# Antibody variants against a bacterial HEPN domain

The target is a bacterial HEPN domain-containing protein, and the sequence used here may be just one domain of it. The site combines helices near both ends of the chain with helices and loops from its middle and the C-terminal tail.

Target sequence: MTENRKTLIEYRLTQARDSIREADVLNQSGMSRRSVMNRLYYAMFYAVLALLQEKEMGTSKHSGAIALFDREYVKTGVFSKQMSKALHRAFELRQKGDYMEEAEVTSDDVAEIRPATEQFVECAEQLLLGSN

The binder is an antibody Fv with this starting sequence: VH: QVQLVQSGAEVKKPGSSVKVSCKASGYTFSKYWISWVRQAPGQGLEYLGIIWILNLIANYNEKFKGRVTITADKSTSTAYMELSSLRSEDTAVYYCARENFALYEKNDGDDVWGQGTMVTVSS VL: DVVMTQSPLSLPVTLGQPASISCRSSQSLSPYFGFIFLYWFQQRPGQSPRRLIYKVSNRSSGVPDRFSGSGSGTDFTLKISRVEAEDVGVYYCMQFDYQSSTFGQGTKLEIK

Modelled complex:
């Protein structure tokens, strides 16, 4: 039971790290900022799934998982309000990118969210598995 | 060797503040949490709060919320605890302790405690 | 807040005999993550505290196997199978949930 849960957590955190790496490759390759932001969002979202220790992706909206994260980790003081804002901002920008023009994701957005994403994933990793 | 070295004893007047430092060495500072615990003479251990060094988020015992501030400086590997509006009942030895609270860590790591800092609040 | 209640508060024990310390929480310690963050600390006379047991039953490094922890829900126990002279001191249980922690009152173990 605990070993199966740990294995799922490890998988989700690997997905989070893969998503950051993908964002960096896309950014260095000059790909759209919408594509970069999408990968940064998913990096944080996979970390949220690890933190919730449940598979919510197939049965609930992303907004539901984000709300649970806010309730269980941000309102309780485990994660900062700044990290929550980064997650929500990336979610918002992902929504706009799917539906609206790529011109609404700025270089400043990417420059702000990328280091916040690193910190978010790093905090999730340390809390769940310990530091590297 | 892993060490936490605290600042020296202090004598304070009621109504003032005290700030105790806790210098860490021999390990990666951001890998752990630092908690603060006090012990009044002849009494048990009382928890003050904790700081998660990686993200610098501090959480406090509700009894002390509003009077205690816990901070850290990653560049000097030093944690701090400041207690304001001191009263005679705040006379105690104040400890810092390193903890690892990772959920699935196979080795929870040894706790490390500072030597303690006596704070005397005299009227 | 979670209140941790220890029993007994004073525990005189004959050298070589077993000792048992109870710790009860005011509410179940089944935190959101499914882990029970229940710890036992030892404070020898004149020394800083030292963690003996983490997460209910896991011994910290260098802790003799005569120390064992158990429990669930609201009831937890520290056992010493054979008390030795070096075991004199005060023992504390503590709960942790990332937001706050609380210690029990302490149990003073003495050799009678």
């Amino acid at each position: 039971m605990t070993e199966n849960r740990k294995t799922l957590i490890e998988y989700r955190l690997t997905q989070a790290r893969d998503s950051i790496r993908e964002a960096d490759v896309l950014n260095q390759s000059g790909m759209s900022r919408r594509s970069v932001m999408n990968r940064l969002y998913y990096a944080m979202f996979y970390a949220v799934l690890a933190l919730l220790q449940e598979k919510e992706m197939g049965t609930s909206k992303h907004s539901g998982a984000i709300a649970l994260f806010d309730r269980e980790y941000v309102k309780t003081g485990v994660f900062s309000k700044q990290m929550s804002k980064a997650l929500h901002r990336a979610f918002e920008l992902r929504q706009k990118g799917d539906y609206m023009e790529e011109a609404e994701v700025t270089s400043d957005d990417v420059a702000e969210i990328r280091p916040a994403t690193e910190q978010f994933v790093e905090c999730a990793e340390q809390l769940l598995l310990g530091s590297n | 060797q892993v060490q936490l070295v605290q600042s020296g004893a202090e004598v304070k007047k009621p109504g003032s503040s005290v700030k105790v430092s806790c210098k860490a060495s021999g390990y990666t500072f951001s890998k752990y949490w630092i908690s603060w615990v006090r012990q009044a003479p002849g009494q048990g251990l009382e928890y003050l709060g904790i700081i998660w060094i990686l993200n610098l988020i501090a959480n406090y015992n509700e009894k002390f919320k509003g009077r205690v501030t816990i901070t850290a400086d990653k560049s000097t590997s030093t944690a701090y605890m400041e207690l304001s509006s001191l009263r005679s009942e705040d006379t105690a030895v104040y400890y810092c302790a390193r903890e690892n609270f990772a959920l699935y860590e196979k080795n929870d790591g040894d706790d490390v405690w500072g030597q303690g800092t006596m704070v005397t609040v005299s009227s | 807040d979670v209140v941790m209640t220890q029993s007994p508060l004073s525990l005189p024990v004959t050298l070589g005999q077993p000792a048992s310390i109870s710790c009860r929480s005011s509410q179940s310690l089944s935190p959101y993550f499914g882990f029970i963050f229940l710890y036992w600390f030892q404070q020898r006379p004149g020394q800083s505290p030292r963690r003996l047991i983490y997460k209910v039953s896991n011994r910290s490094s260098g802790v003799p196997d005569r120390f064992s922890g158990s429990g669930s829900g609201t009831d937890f126990t520290l056992k010493i199978s054979r008390v030795e002279a070096e075991d004199v001191g005060v023992y504390y249980c503590m709960q942790f949930d990332y937001q706050s922690s609380t210690f029990g009152q302490g149990t003073k173990l003495e050799i009678k």

Residues are numbered sequentially along each chain, and binder residues are labelled heavy or light. All structures and binding outcomes below come from computation, not measurement.

## Round 1

Light F33L with light Y98S is predicted to be highly damaging relative to the starting design. Initially, light Phe33 rests against target Tyr73 and light Tyr98 against target Leu127. The variant has no reliable pose. Losing aromatic surface is a plausible cause, but the two edits cannot be separated. The starting design stays.

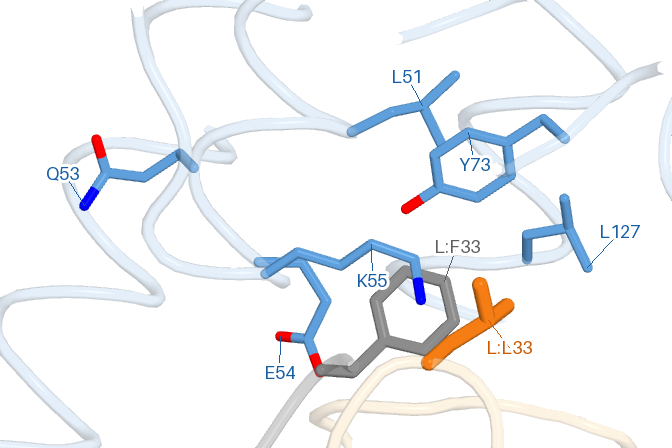
Light F33L near target Leu51, Glu54 and Tyr73, with the old side chain gray, the new one orange and target residues blue. Here and below, any dashes link polar atoms that lie close in one sampled model; the text follows the consensus of the predictions, so the two can differ.

## Round 2

With heavy L103I and heavy E105D, the modelled interaction gets stronger. Heavy Ile103 keeps leucine's backbone hydrogen bond to target Leu127 and its contact with Leu128, and now also packs against Leu127. Heavy Glu105 only grazes target Leu128 to Gly130, whereas the shorter aspartate settles against Gly130. A closer fit by either residue may outweigh the lost packing between heavy Trp52 and target Gln126. Both edits are carried forward.

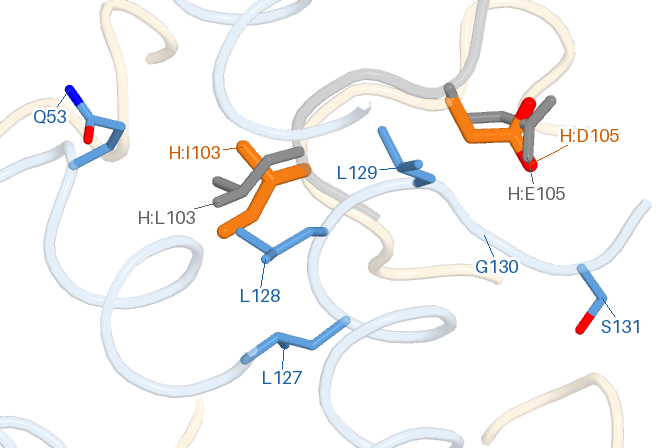
Heavy L103I and E105D beside target Leu127, Leu128, Leu129 and Gly130.

## Round 3

Heavy L54Q and heavy A102R make the modelled interaction much weaker than in the best design so far, and are dropped. Heavy Leu54 lies across target Glu122, Cys123 and Gln126, while heavy Ala102 sits just off the end of that helix. The variant cannot be placed with confidence. Glutamine may give up useful nonpolar contact, arginine may be too large, or both.

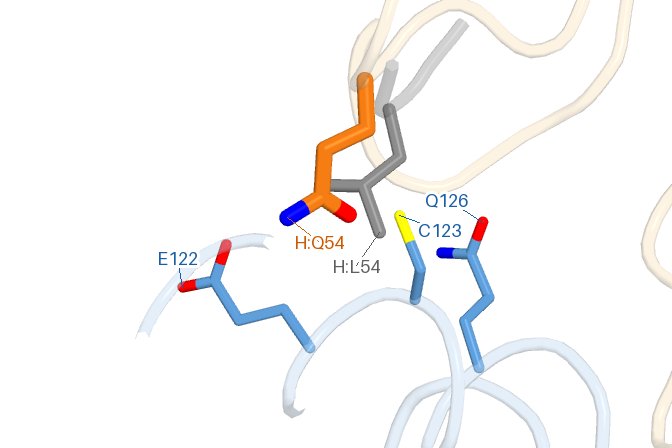
Heavy L54Q, laid onto the earlier design's pose, with target Glu122, Cys123 and Gln126.

## Round 4

Light S30K is predicted to be advantageous and joins the best design so far. Neither serine nor lysine at this CDR-L1 position holds a steady contact with the target. Nearby, however, light Phe33 gains contact with target Arg5, and light Phe35 with target Thr2. The benefit may therefore be indirect, through how the loop sits.

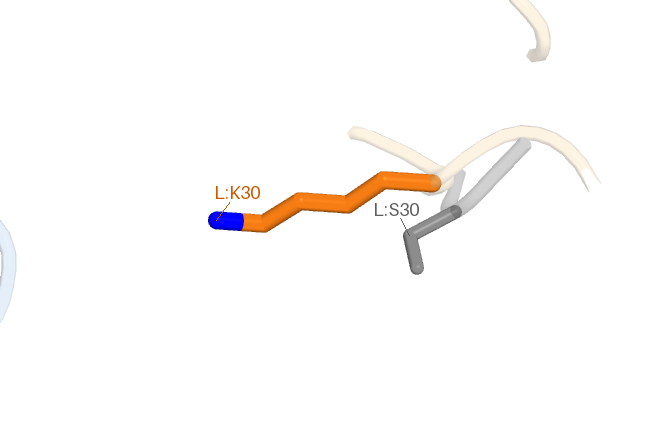
Light S30K, with no target residue close enough to draw.

## Round 5

Heavy K106T is predicted to be tolerated, with essentially no change. This CDR-H3 residue has no lasting target contact as either lysine or threonine, which may explain why its charge and length matter little. The edit is not kept.

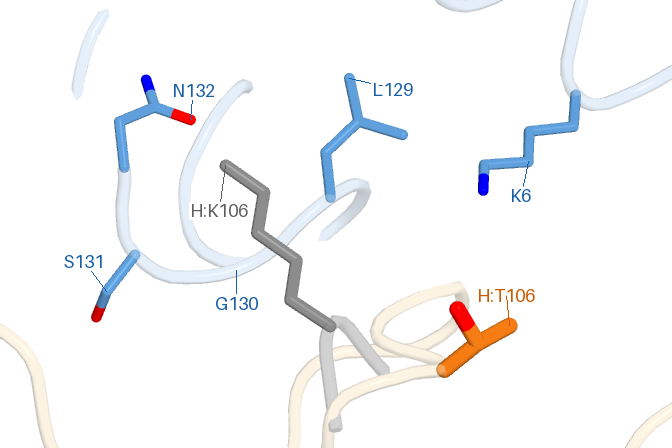
Heavy K106T with target Lys6 and Leu129 to Asn132.

## Round 6

Heavy W52N makes the modelled interaction far weaker and is discarded. In CDR-H2, heavy Trp52 touches target Val78, Phe79, Cys123 and Leu127 and hydrogen bonds to Gln126, bridging a loop and the last helix. No dependable pose emerges with asparagine, which can form hydrogen bonds but is probably too small and polar to cover this hydrophobic patch.

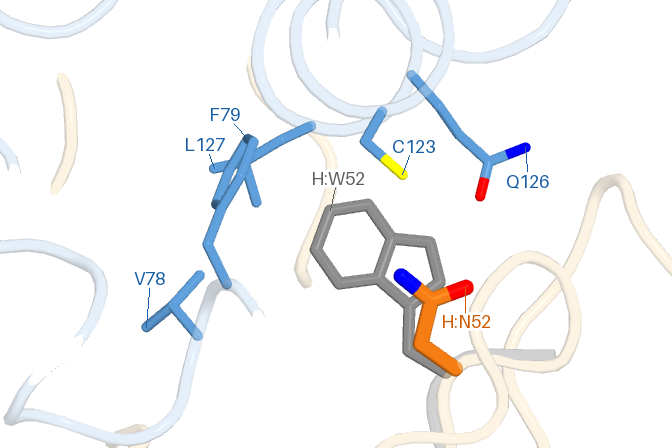
Heavy W52N, overlaid on the earlier pose, among target Val78, Phe79, Cys123, Gln126 and Leu127.

## Round 7

Together, heavy S30T and heavy I57Y are predicted to be advantageous. Heavy Thr30 preserves the backbone hydrogen bond to target Gln126. Heavy Tyr57 retains isoleucine's contacts with target Phe79 and Ser80 and extends to Gly77, where the absence of a side chain may let a flat ring lie close.

Elsewhere, light Tyr98 picks up target Val78 as heavy Trp52 releases it, and heavy Asn55 loses target Met83. Broader coverage of the target loop could explain the gain, although neither edit is tested alone. Both enter the best design so far.

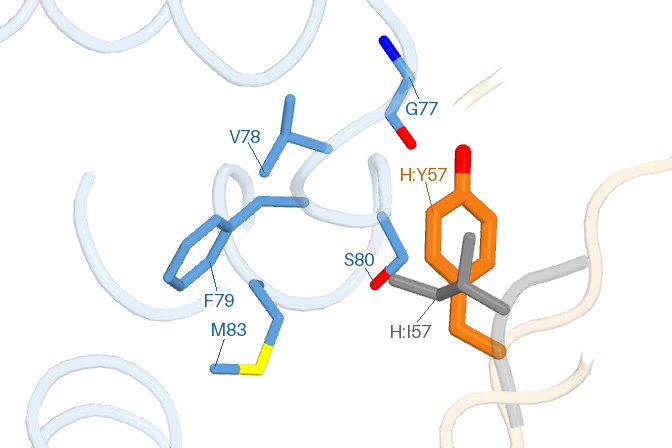
Heavy I57Y beside target Gly77 to Ser80 and Met83.

## Round 8

After heavy Y57H and heavy I103V, the modelled interaction gets much weaker. Heavy Tyr57 covers the target loop around Phe79, and heavy Ile103 meets target Leu127 and Leu128. Both replacements are smaller and may fill these spaces less well, but there is no trustworthy pose to show it. Neither is retained.

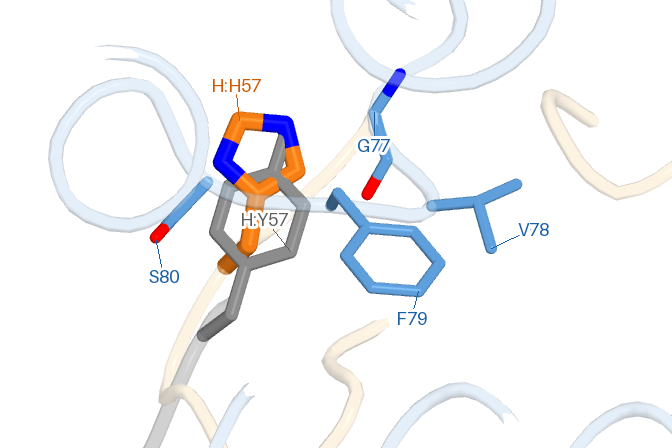
Heavy Y57H with target Gly77, Val78, Phe79 and Ser80.

## Round 9

The pair heavy N55V and heavy Y104Q is predicted to be severely damaging and is set aside. Heavy Val55 adds target Met83 and Gln119 to asparagine's contact with Cys123. Heavy Tyr104 packs against target Lys6, Ile9 and Leu128 and shares a backbone hydrogen bond with Leu128, whereas glutamine merely brushes Leu128 and Leu129.

The pose shifts, heavy Ile103 loses its backbone bond to target Leu127, and light Phe33 leaves target Arg5 and Ile9. This suggests that the tyrosine anchors CDR-H3, though the valine may share responsibility.

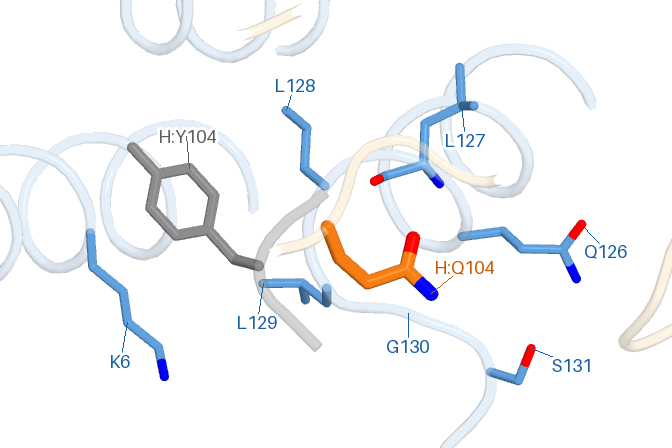
Heavy Y104Q with target Lys6 and Gln126 to Ser131.

## Round 10

Heavy Y104V combined with light F35M greatly weakens the modelled interaction, so neither is kept. Valine probably cannot span target Lys6, Ile9 and Leu128 as heavy Tyr104 does. Light Phe35 has no steady target contact at this stage, but could help shape its loop. The variant's placement is too uncertain to test either idea.

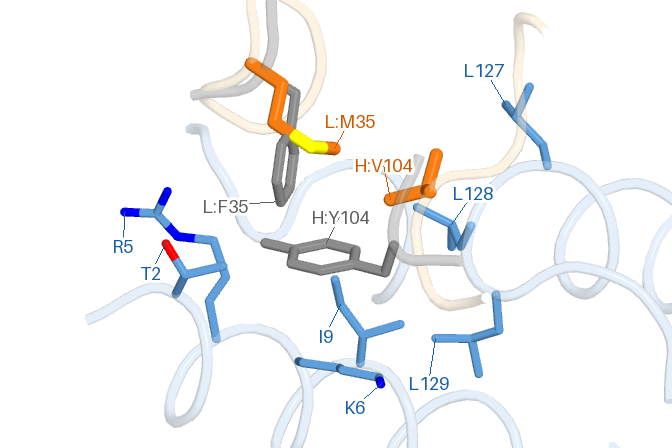
Heavy Y104V and light F35M, overlaid on the earlier pose, near target Thr2, Arg5, Lys6, Ile9 and Leu128.

## Round 11

On its own, heavy A102M is predicted to be highly damaging. Heavy Ala102 makes only glancing contact with target Gln126, Leu127, Leu129 and Gly130, yet methionine leaves no reliable pose. The likely reason is a lack of room for a long side chain, which also fits the arginine result in round 3. Alanine stays.

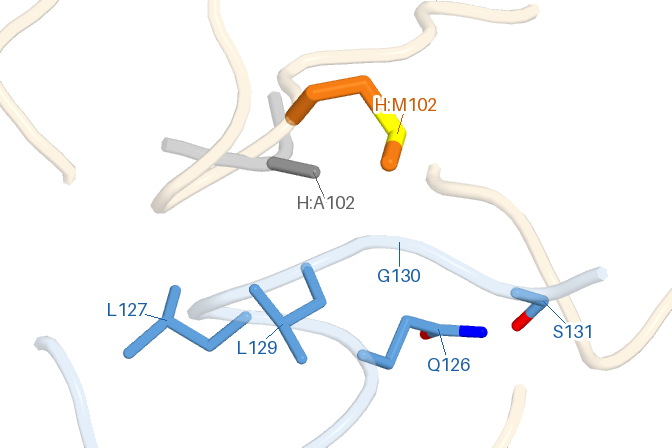
Heavy A102M, placed on the earlier pose, beside target Gln126, Leu127, Leu129 and Gly130.

## Round 12

With heavy Y57R and heavy Y104F, the modelled interaction becomes far weaker, and both are dropped. Arginine puts a flexible, charged chain where a ring lay against target Gly77, Phe79 and Ser80. Phenylalanine removes only the hydroxyl from the ring beside target Ile9 and Leu128. With paired edits and no dependable pose, whether that hydroxyl matters remains open.

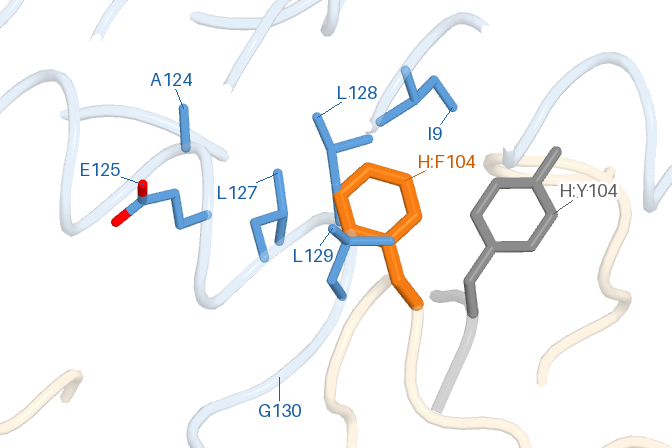
Heavy Y104F, laid onto the earlier pose, near target Ile9, Ala124, Glu125 and Leu128.

## Round 13

Heavy Y104H plus light Q99L is predicted to be very damaging and is not adopted. Histidine is smaller and more polar than tyrosine, so it may suit target Ile9 and Leu128 poorly. Light Gln99 only skims target Thr76, but an effect of its replacement cannot be excluded. The variant's pose is unresolved.

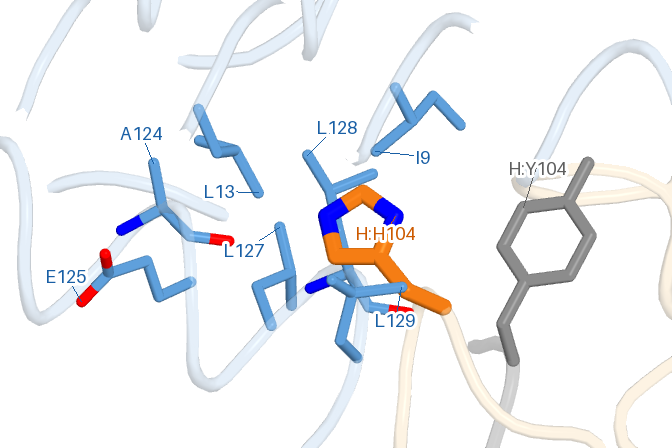
Heavy Y104H, superimposed on the earlier pose, near target Ile9, Leu13 and Leu128.

## Round 14

Heavy N55F and heavy Y57V leave the modelled interaction much weaker. Heavy Phe55 reaches target Gln119 as well as Cys123, and heavy Trp52 regains target Val78. Heavy Val57, however, loses target Phe79 and Ser80 and scarcely reaches Gly77. Uncovering this loop may cost more than the added contacts return. The best design so far is unchanged.

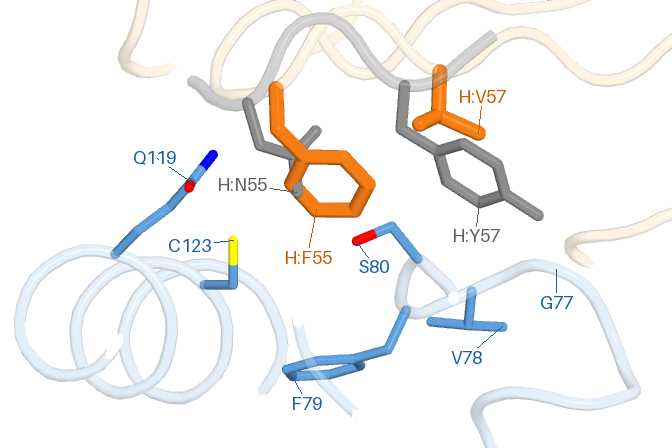
Heavy N55F and Y57V with target Gly77 to Ser80, Gln119 and Cys123.

## Round 15

Introducing heavy D105N and light F33I is predicted to be strongly damaging, and neither is kept. By now, light Phe33 nestles among target Arg5, Ile9, Leu51, Gln53, Glu54 and Leu128, with a backbone hydrogen bond to Glu54. Isoleucine keeps only the packing against Arg5 and Glu54. Heavy Asn105 loses aspartate's faint contact with target Leu128 to Gly130.

Heavy Trp52 and Tyr57 also lose target Phe79, heavy Asn59 loses its hydrogen bond to target Gly77, and light Lys30 approaches the like-charged target Lys55. New contacts of heavy Trp52 with target Val78 and heavy Ile103 with target Glu54 apparently do not compensate.

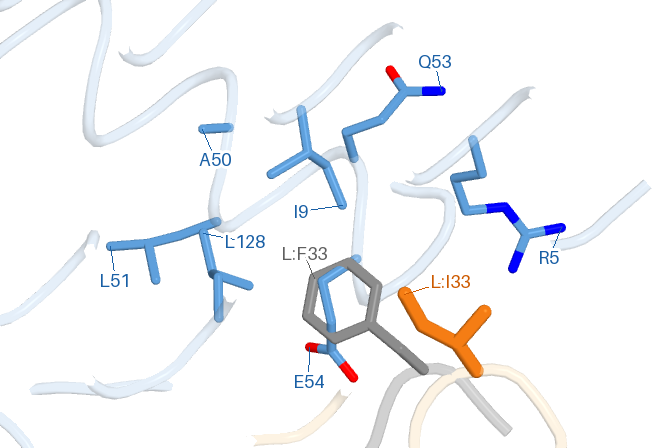
Light F33I among target Arg5, Ile9, Leu51, Gln53, Glu54 and Leu128.

## Round 16

The modelled interaction with heavy T28K and heavy W52F is far weaker, and both are discarded. Heavy Thr28 has no stable target contact, while heavy Trp52 engages target Phe79, Cys123, Gln126 and Leu127. Phenylalanine offers less surface and cannot donate a side-chain hydrogen bond to Gln126. That explanation agrees with round 6, but the pose is unreliable and the lysine may contribute.

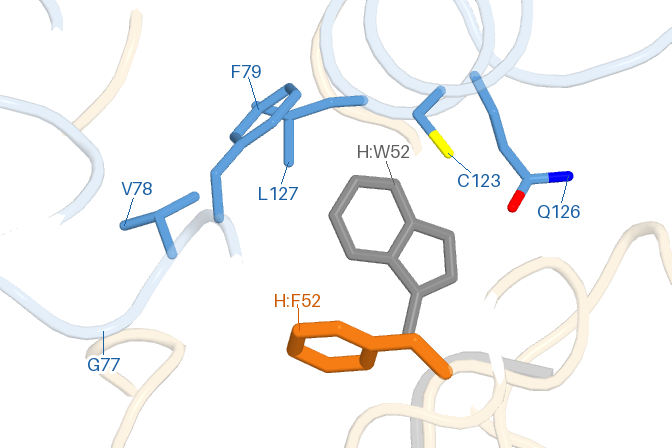
Heavy W52F, overlaid on the earlier pose, with target Phe79, Cys123, Gln126 and Leu127.

## Final design

The best design overall comes from round 7 and carries heavy S30T, I57Y, L103I and E105D with light S30K. Its modelled interaction is far stronger than that of the starting design, and its interface is predicted with confidence.

Final sequence: VH: QVQLVQSGAEVKKPGSSVKVSCKASGYTFTKYWISWVRQAPGQGLEYLGIIWILNLYANYNEKFKGRVTITADKSTSTAYMELSSLRSEDTAVYYCARENFAIYDKNDGDDVWGQGTMVTVSS VL: DVVMTQSPLSLPVTLGQPASISCRSSQSLKPYFGFIFLYWFQQRPGQSPRRLIYKVSNRSSGVPDRFSGSGSGTDFTLKISRVEAEDVGVYYCMQFDYQSSTFGQGTKLEIK

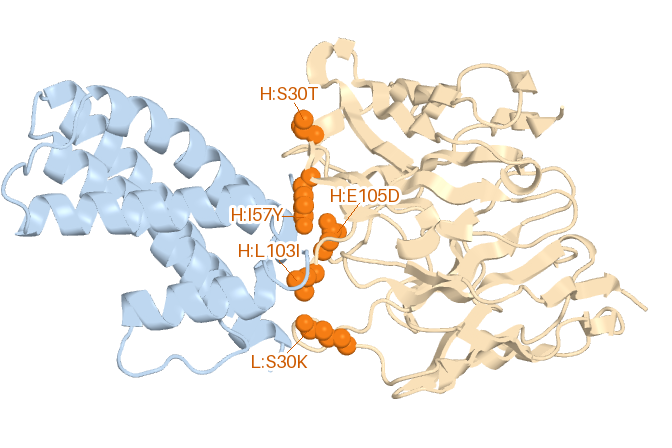
The whole final complex, with the target pale blue, the binder pale orange and side chains that differ from the start as orange spheres.

## What this target wants from a binder

The predictions favor a mostly hydrophobic grip around target Cys123, Gln126, Leu127 and Leu128. Heavy Trp33, Trp52 and Leu54 cover this helix, with Trp52 supplying both a broad ring and a hydrogen bond. Heavy Thr30, Ile103 and Tyr104 add backbone hydrogen bonds. The favored side chains are a branched hydrophobe larger than valine at heavy 103 and tyrosine at heavy 104.

Around this core, the predictions favor aromatic rings: heavy Tyr57 on the target loop from Gly77 to Ser80, light Tyr98 between target Val78 and Leu127, and light Phe33 between the target's first helix and the region around Glu54. Aspartate at heavy 105 and lysine at light 30 belong to the favored design despite little or no direct contact.

The clearest things to avoid are a small polar residue at heavy 52 and a long side chain at heavy 102, each supported by a single edit. Shrinking or replacing the rings at heavy 57, heavy 104 and light 33 is also disfavored, although that evidence comes entirely from paired edits.